The target is a hemerythrin-like domain-containing protein from Nitrosomonadales.

Target sequence: MESGMEQWTWNKSMSVGNAFLDADHRKLLGMIEEVESAMRAQDAATFSRTLKTFENAVRIHFRNEELIALTIGHPFEQHKEEHQYVLNELQQMEAELIDMHGRWSESASTHYFIFLSSWASEHIREDDMLMKLELQSRPYDFKPDNLASP

Starting nanobody, numbered sequentially along the chain: QVQLVESGGGLVQAGGSLRLACIASGRTDSIFAMAWFRQAPGKEREFVAAIARISGKAYYGESVKGRFTISRDNAKNTVYLQMNRLKPEDTAVYFCAAVNRVLRRPGDPSSYAFWGQGTQVTVSS

Here is the predicted structure of the unmutated complex.
Amino acid sequence: MESGMEQWTWNKSMSVGNAFLDADHRKLLGMIEEVESAMRAQDAATFSRTLKTFENAVRIHFRNEELIALTIGHPFEQHKEEHQYVLNELQQMEAELIDMHGRWSESASTHYFIFLSSWASEHIREDDMLMKLELQSRPYDFKPDNLASP
Amino acid sequence: QVQLVESGGGLVQAGGSLRLACIASGRTDSIFAMAWFRQAPGKEREFVAAIARISGKAYYGESVKGRFTISRDNAKNTVYLQMNRLKPEDTAVYFCAAVNRVLRRPGDPSSYAFWGQGTQVTVSS
């Protein structure tokens, strides 16, 4: 297990200065904790179900990021490509777990968990922090009209 | 750590084909994408192709689109570069690269943490 994201608990140092993005991040971290627990229990059904729920939450979060970035004028073209890359990887993980027909694979589950935890840590602590300067000049609960509800 | 070893380079006539291979060893369970770059004498490294390990999604540099195909065999920790319709301009040292985090900019050498020693490809007219 990667030792960098202890406890998968959101704290104030992770705040990007927006209530809705911070809430998305809390949810994503909670799902990564669930994936880790399923991996440790060798629970293939829970691992696969939680990965599907995670992919859906990531998709909503990416849409919220794009709407906020557009509204505050933050450049986003490169992030769109990165978003599609991450979603493609998640979709393939789900497909491969289905092809395993419920059989447990330690190597696959370890690889997938390392991907999720590495991405989430980088995304929350680095990528979304790039918007913090622009978001700090707005109310914490700033909300563009079309923001999707979690 | 991760070690990358390239093979398959050599001398080929224009219009010919070569297939490069790059074998990864070490902590390969944390590799999420692999790529090929090339460097001709006096030039900077140029992006050739990249492949996401899980999905197999491929990315290509403009100068090689339609002629080169990247593929992977995850069971062997290997990526391949099939190079068809080779031109003298393809002459370069070809480097394998890998990244142990989410790939952000496939064409940017700074995206990659691990590099091989390279294999020479020479295309004669």

All structures and binding outcomes described here come from computational prediction, and none has been measured.

What happens with Ile31Asn, at a CDR1 residue of the binder that only grazes the target's His111? The variant scores far below the starting design, which remains the parent sequence. It cannot be placed on the target with confidence. So light a contact does not explain the result, though the hydrophobic isoleucine may help shape the loop.

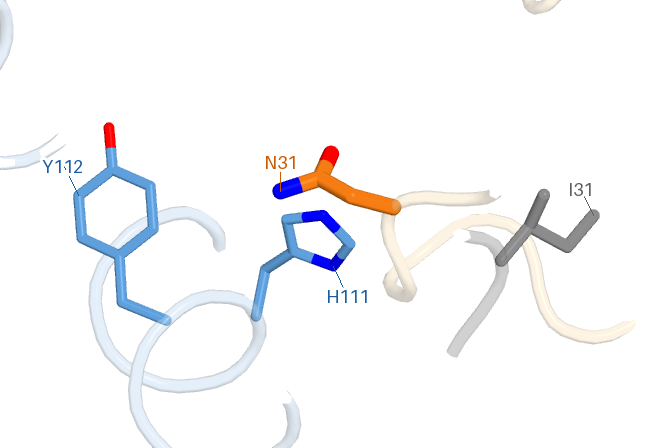
Ile31Asn overlaid on the earlier pose near target His111 and Tyr112, with the old side chain gray, the new one orange and target residues blue. Throughout, dashed lines are the polar contacts of just the one model drawn; only those that persist from model to model count as bonds in the text.

What does Arg53Leu do in CDR2, where the arginine brushes the target's Glu89 and His111? Predicted binding is improved, and this variant becomes the parent sequence. Leucine keeps only a faint contact with Glu89. The backbone hydrogen bond to His111 passes from binder Asp29 to Ile31, and binder Ser55 leaves target Asn88. Removing a long, charged side chain may let CDR1 settle differently.

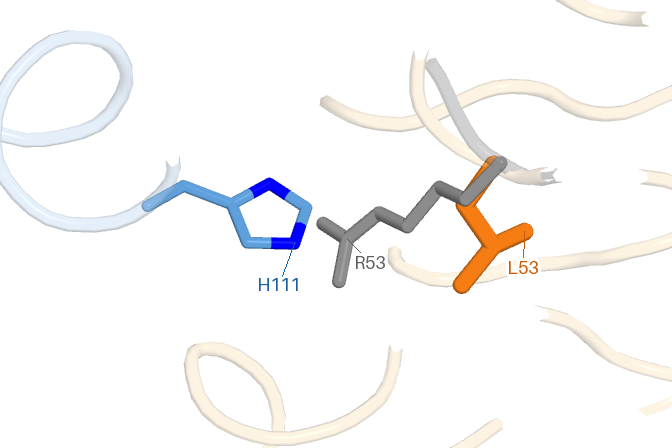
Arg53Leu beside target His111.

How does Asp29Phe fare, given that this CDR1 aspartate rests against the target's Ile114? It scores below the parent sequence and is dropped. The ring also meets Ile114 but finds no new partner. Over in CDR3, Arg104 loses its salt bridge to target Glu122 and Arg105 its hydrogen bond to target Gln78, so the extra bulk may shift the binder slightly.

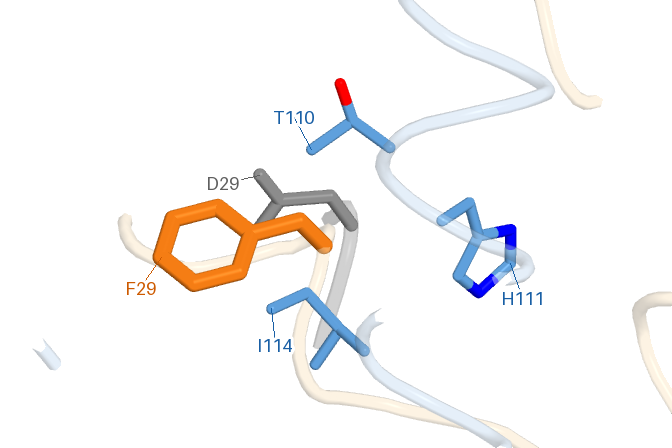
Asp29Phe with target Thr110, His111 and Ile114.

What comes of Ile54Val, where the CDR2 isoleucine lies against target Gln92, Met93, Tyr112 and Phe115 and its backbone hydrogen bonds to Glu89? The swap is expected to reduce affinity sharply and is not kept. Valine retains most of these contacts and leans on Glu89, but no longer reaches Phe115. Binder Asp29 also loses target Ile114. Isoleucine's one extra carbon probably matters for filling this largely hydrophobic patch.

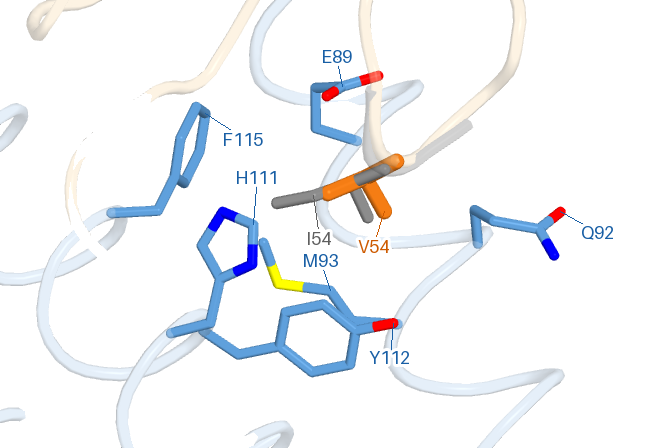
Ile54Val among target Glu89, Gln92, Met93, His111, Tyr112 and Phe115.

What about Arg104Phe, at a CDR3 arginine that forms salt bridges with the target's Glu82, Glu122 and Asp127? It scores above the parent sequence and takes its place. The salt bridges go, as does the hydrogen bond from binder Arg105 to target Gln78, and the new ring lies against target Tyr85. Binder Val102 gains contact with Ser118 and a backbone hydrogen bond to Glu122, while binder Leu103 meets Glu82. Exposed salt bridges compete with water, so an aromatic contact and a better-seated loop may be worth more.

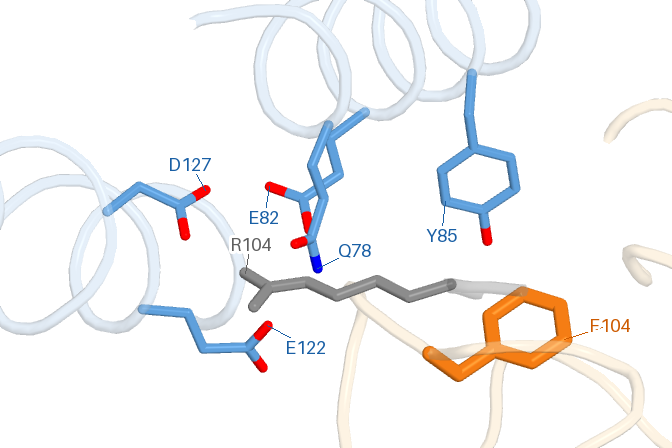
Arg104Phe with target Gln78, Glu82, Tyr85, Glu122 and Asp127.

With that ring against the target's Tyr85, what is the effect of Phe104Ser? Predicted binding is greatly reduced, so phenylalanine stays. Serine hydrogen bonds to target Gln78 instead. Binder Val102 trades Ser118 for Glu82 and Val86, and binder Leu103 loses both its Glu82 contact and its backbone bond to Glu122. A small polar group seems unable to hold the loop as the ring does.

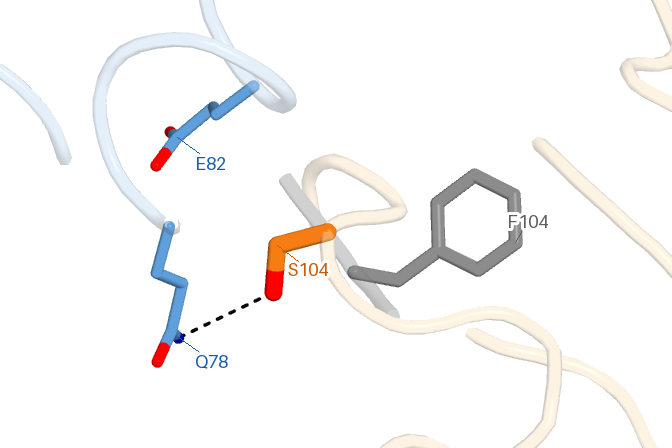
Phe104Ser near target Gln78 and Glu82, with the earlier binder overlaid on the new pose.

Does Thr28Lys make a difference in CDR1, where the threonine just skims the target's His111? Predicted binding is essentially unchanged, and the parent sequence stands. Lysine finds no lasting partner and probably points into solvent. Elsewhere, binder Arg105 gains contact with target Gln78 and binder Ile54 loses its side-on contact with Glu89, with no apparent net effect.

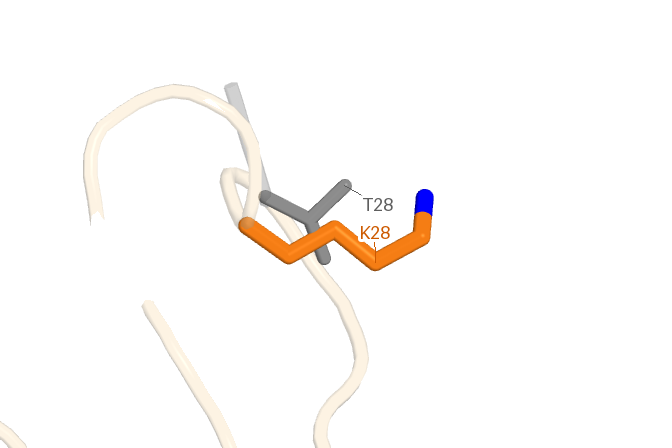
Thr28Lys, with no target residue near enough to be drawn.

How does Phe104Leu compare, again replacing the CDR3 ring that contacts target Tyr85? This variant scores far below the parent sequence and is discarded. Leucine still touches Tyr85, and the other shifts match those seen with Thr28Lys, so the contacts alone do not explain the drop. Taken with the arginine and serine results, it suggests that a flat aromatic face suits this spot better than hydrophobicity alone.

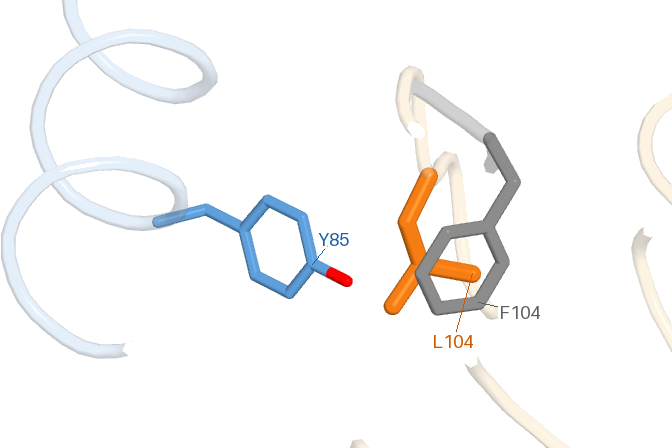
Phe104Leu beside target Tyr85.

What follows from Ser55Thr, where the CDR2 serine hydrogen bonds to target Glu89 through both backbone and side chain and touches Gln92? The two designs score about level, and serine is retained. Threonine keeps the side-chain bond and adds contact with target Asn88, but the backbone bond goes, and binder Ile54 eases off Glu89. A small side chain with a hydroxyl appears to be enough.

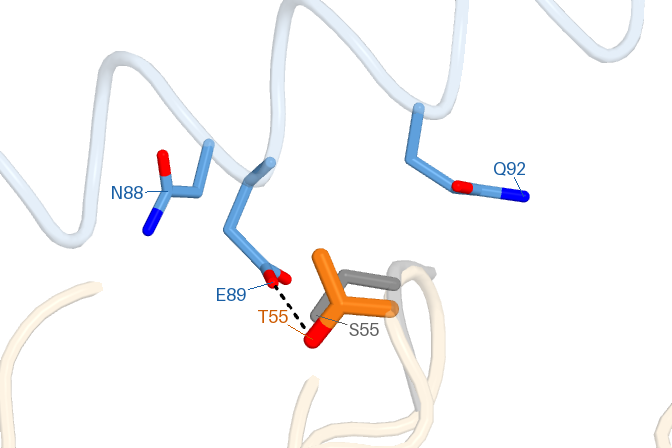
Ser55Thr with target Asn88, Glu89 and Gln92.

What happens with Arg105Ser, at a CDR3 residue in only marginal contact with the target's Gln78? A large reduction in affinity is expected, and the swap is rejected. No reliable bound arrangement emerges, and the old contact is too slight to say why. The arginine might support the loop's shape or supply positive charge near an acidic surface.

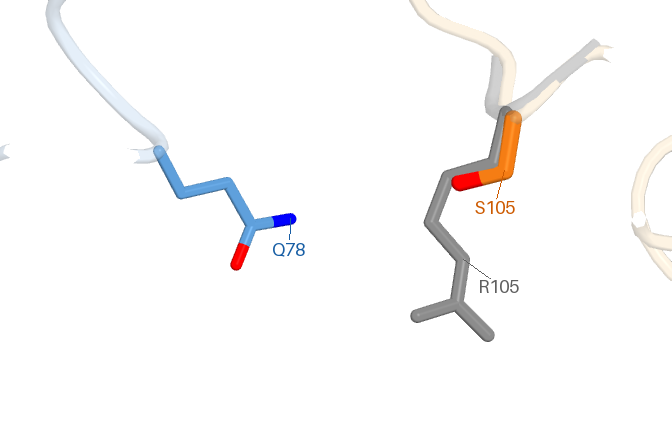
Arg105Ser overlaid on the earlier pose near target Gln78.

How does Arg101Tyr play out, given that this CDR3 arginine lies along target Glu122 and forms a salt bridge with Glu126? It scores well below the parent sequence, which is left as it is. Tyrosine still meets Glu122, but the salt bridge is gone. New contacts from binder Ser55 to Asn88 and Leu103 to Glu122 evidently do not compensate. Between these two glutamates, positive charge probably counts for more than a ring.

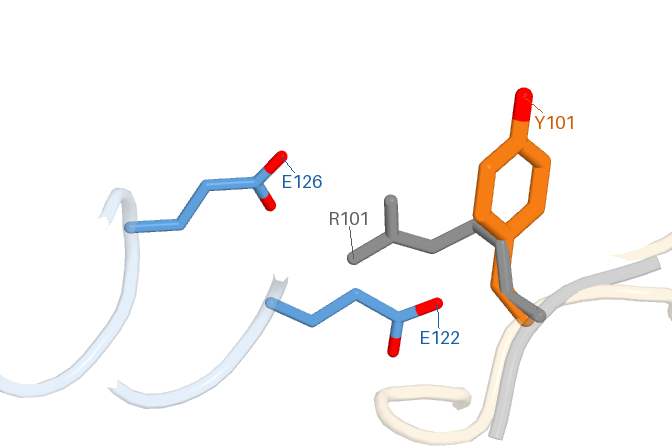
Arg101Tyr with target Glu122 and Glu126.

What does Val102Ala do, where the CDR3 valine nestles against target Phe115, Ser118 and Trp119 and its backbone hydrogen bonds to Tyr85 and Glu122? Predicted binding is about the same, so valine stays. Alanine preserves every one of those contacts. The backbone likely does much of the work here, with a methyl group sufficient to meet the surrounding side chains.

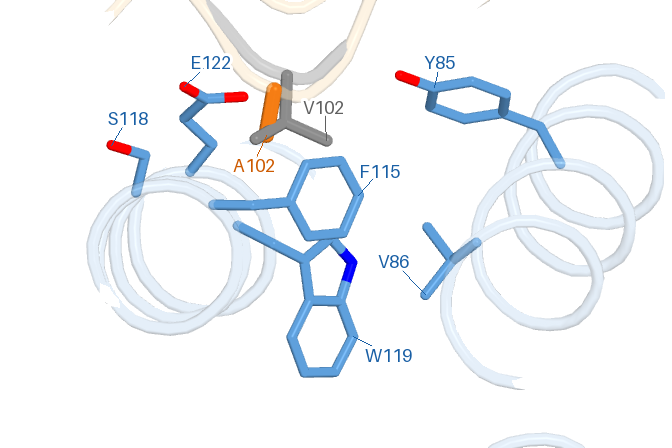
Val102Ala among target Tyr85, Val86, Phe115, Ser118, Trp119 and Glu122.

And what of Val102Trp, at the same valine with its two backbone bonds and its contacts to target Phe115, Ser118 and Trp119? Predicted binding is strongly reduced, and the swap is set aside. Tryptophan additionally reaches Val86 and bonds to Glu122 through its side chain, but both backbone bonds vanish. Binder Arg101 loses contact with Glu122, and Leu103 loses its backbone bond to it. The large ring probably props the loop away from a site that suits valine or alanine.

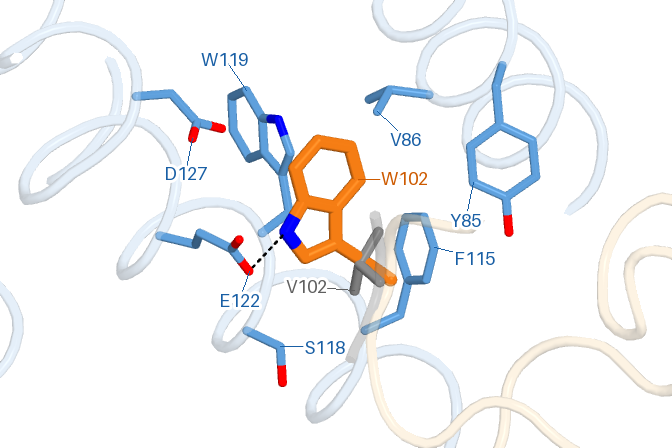
Val102Trp among target Tyr85, Val86, Phe115, Ser118, Trp119, Glu122 and Asp127.

What is the effect of Thr28Asn, back at the CDR1 threonine on the fringe of target His111? It scores neither clearly above nor below the parent sequence and is not adopted. Asparagine touches His111 just as lightly, and binder Ser55 picks up target Asn88. As with lysine, the position seems too peripheral for the choice of polar residue to matter.

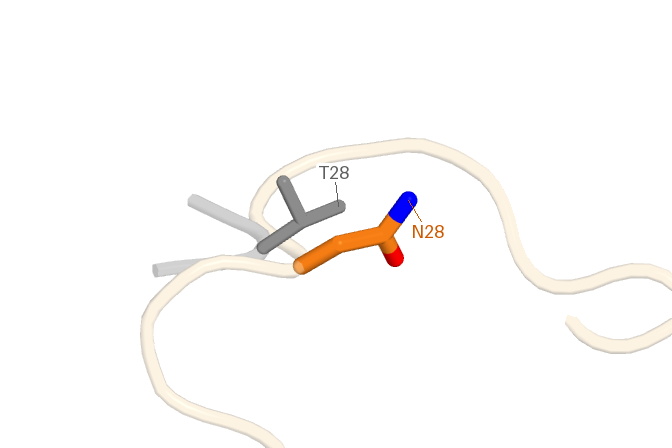
Thr28Asn, with no target residue within drawing range.

How does Arg27Gln fare, at a CDR1 residue with no persistent contact with the target? Affinity is expected to stay much the same, and the parent sequence carries on. Glutamine also stays clear of the target, although binder Arg105 now rests on and hydrogen bonds to target Gln78. This charge appears dispensable, probably because it lies outside the interface.

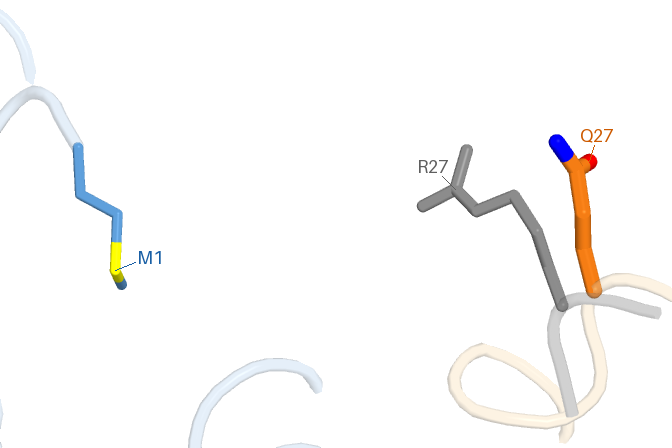
Arg27Gln near target Met1.

What comes of Arg101Ser, replacing the CDR3 arginine that touches target Glu122 and pairs with Glu126? The variant scores far below the parent sequence, so arginine remains. Serine hydrogen bonds to Glu122 but loses Glu126. Binder Ile54 gains contact with His111, while the backbone bonds from binder Ile31 to His111 and Leu103 to Glu122 disappear. Tyrosine and serine both forfeit the salt bridge, which points to a need for a long, positive side chain.

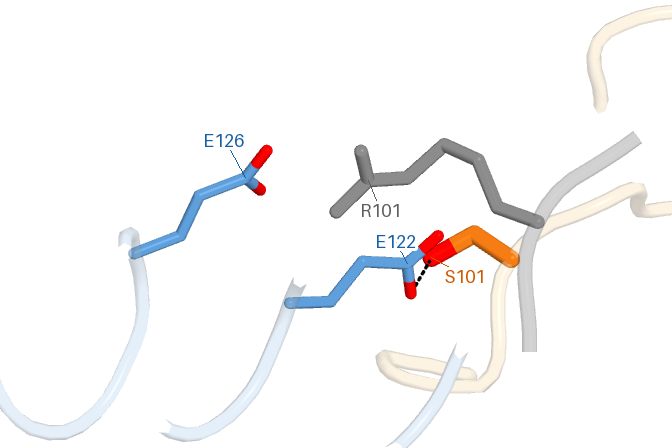
Arg101Ser with target Glu122 and Glu126.

What about Phe32Leu, where the CDR1 ring sits against the target's His111, Ile114 and Phe115? Predicted binding is reduced by a wide margin, and the swap is dropped. Leucine holds on to Phe115 alone. CDR2 loosens too, with Ile54 losing target Glu89 and Gln92, and Ser55 its backbone bond to Glu89. The broad ring likely spans this patch and steadies the neighboring loop.

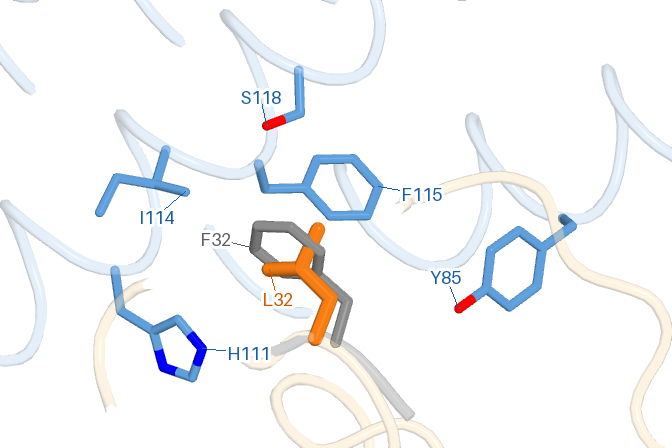
Phe32Leu with target Tyr85, His111, Ile114, Phe115 and Ser118.

What does Ser55His do, at the CDR2 serine that bonds twice to target Glu89 and touches Gln92? It is expected to reduce affinity greatly and is not carried forward. The prediction settles on no dependable binding position. Since threonine is tolerated, the likely problem is that histidine is too bulky for this close approach and lacks the hydroxyl that engages Glu89.

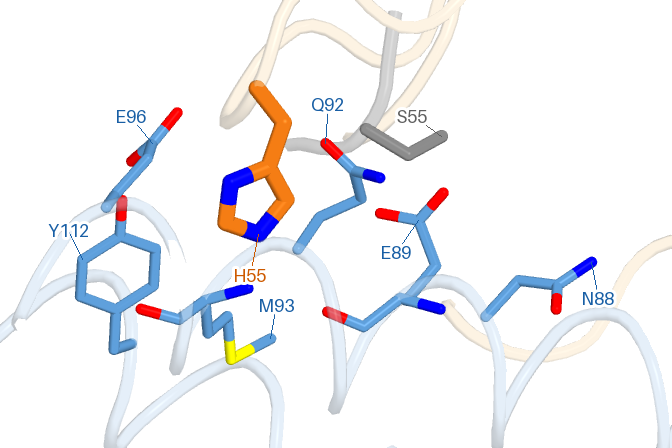
Ser55His with target Asn88, Glu89, Gln92, Met93, Glu96 and Tyr112.

Which design comes out best overall? It is Arg53Leu/Arg104Phe, which scores far above the starting nanobody and has a confidently predicted interface.

Final sequence: QVQLVESGGGLVQAGGSLRLACIASGRTDSIFAMAWFRQAPGKEREFVAAIALISGKAYYGESVKGRFTISRDNAKNTVYLQMNRLKPEDTAVYFCAAVNRVLFRPGDPSSYAFWGQGTQVTVSS

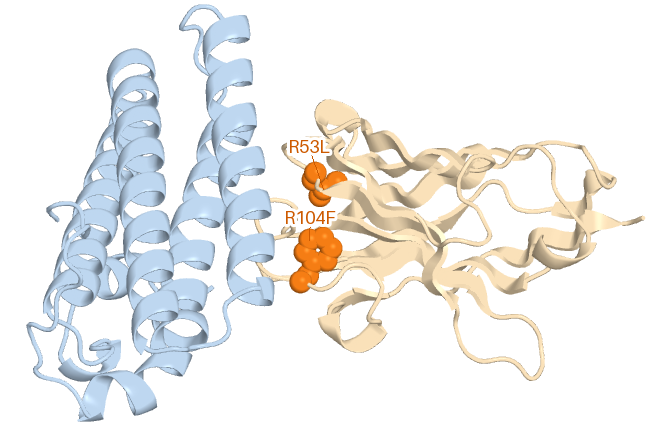
The final complex, with the target pale blue, the binder pale orange and the side chains that differ from the start as orange spheres.

So what does this target want from a binder? The predictions favor close hydrophobic and aromatic contact with its helices, backed by a few polar anchors. On the binder, that means phenylalanine at 32 against target His111, Ile114 and Phe115, isoleucine at 54 reaching Met93, Tyr112 and Phe115, and phenylalanine at 104 against Tyr85. They also favor a small hydroxyl-bearing residue at 55 for Glu89, arginine at 101 for Glu126, and valine or alanine at 102, which lets the backbone bond to Tyr85 and Glu122. Leucine is preferred to arginine at 53, while positions 27 and 28 tolerate the polar swaps tried.

The predictions argue against bulky rings at binder positions 29, 55 and 102, smaller side chains at 32, 54 and 104, and loss of the charge at 101. They also favor keeping Ile31 and Arg105, whose modest contacts understate their predicted importance.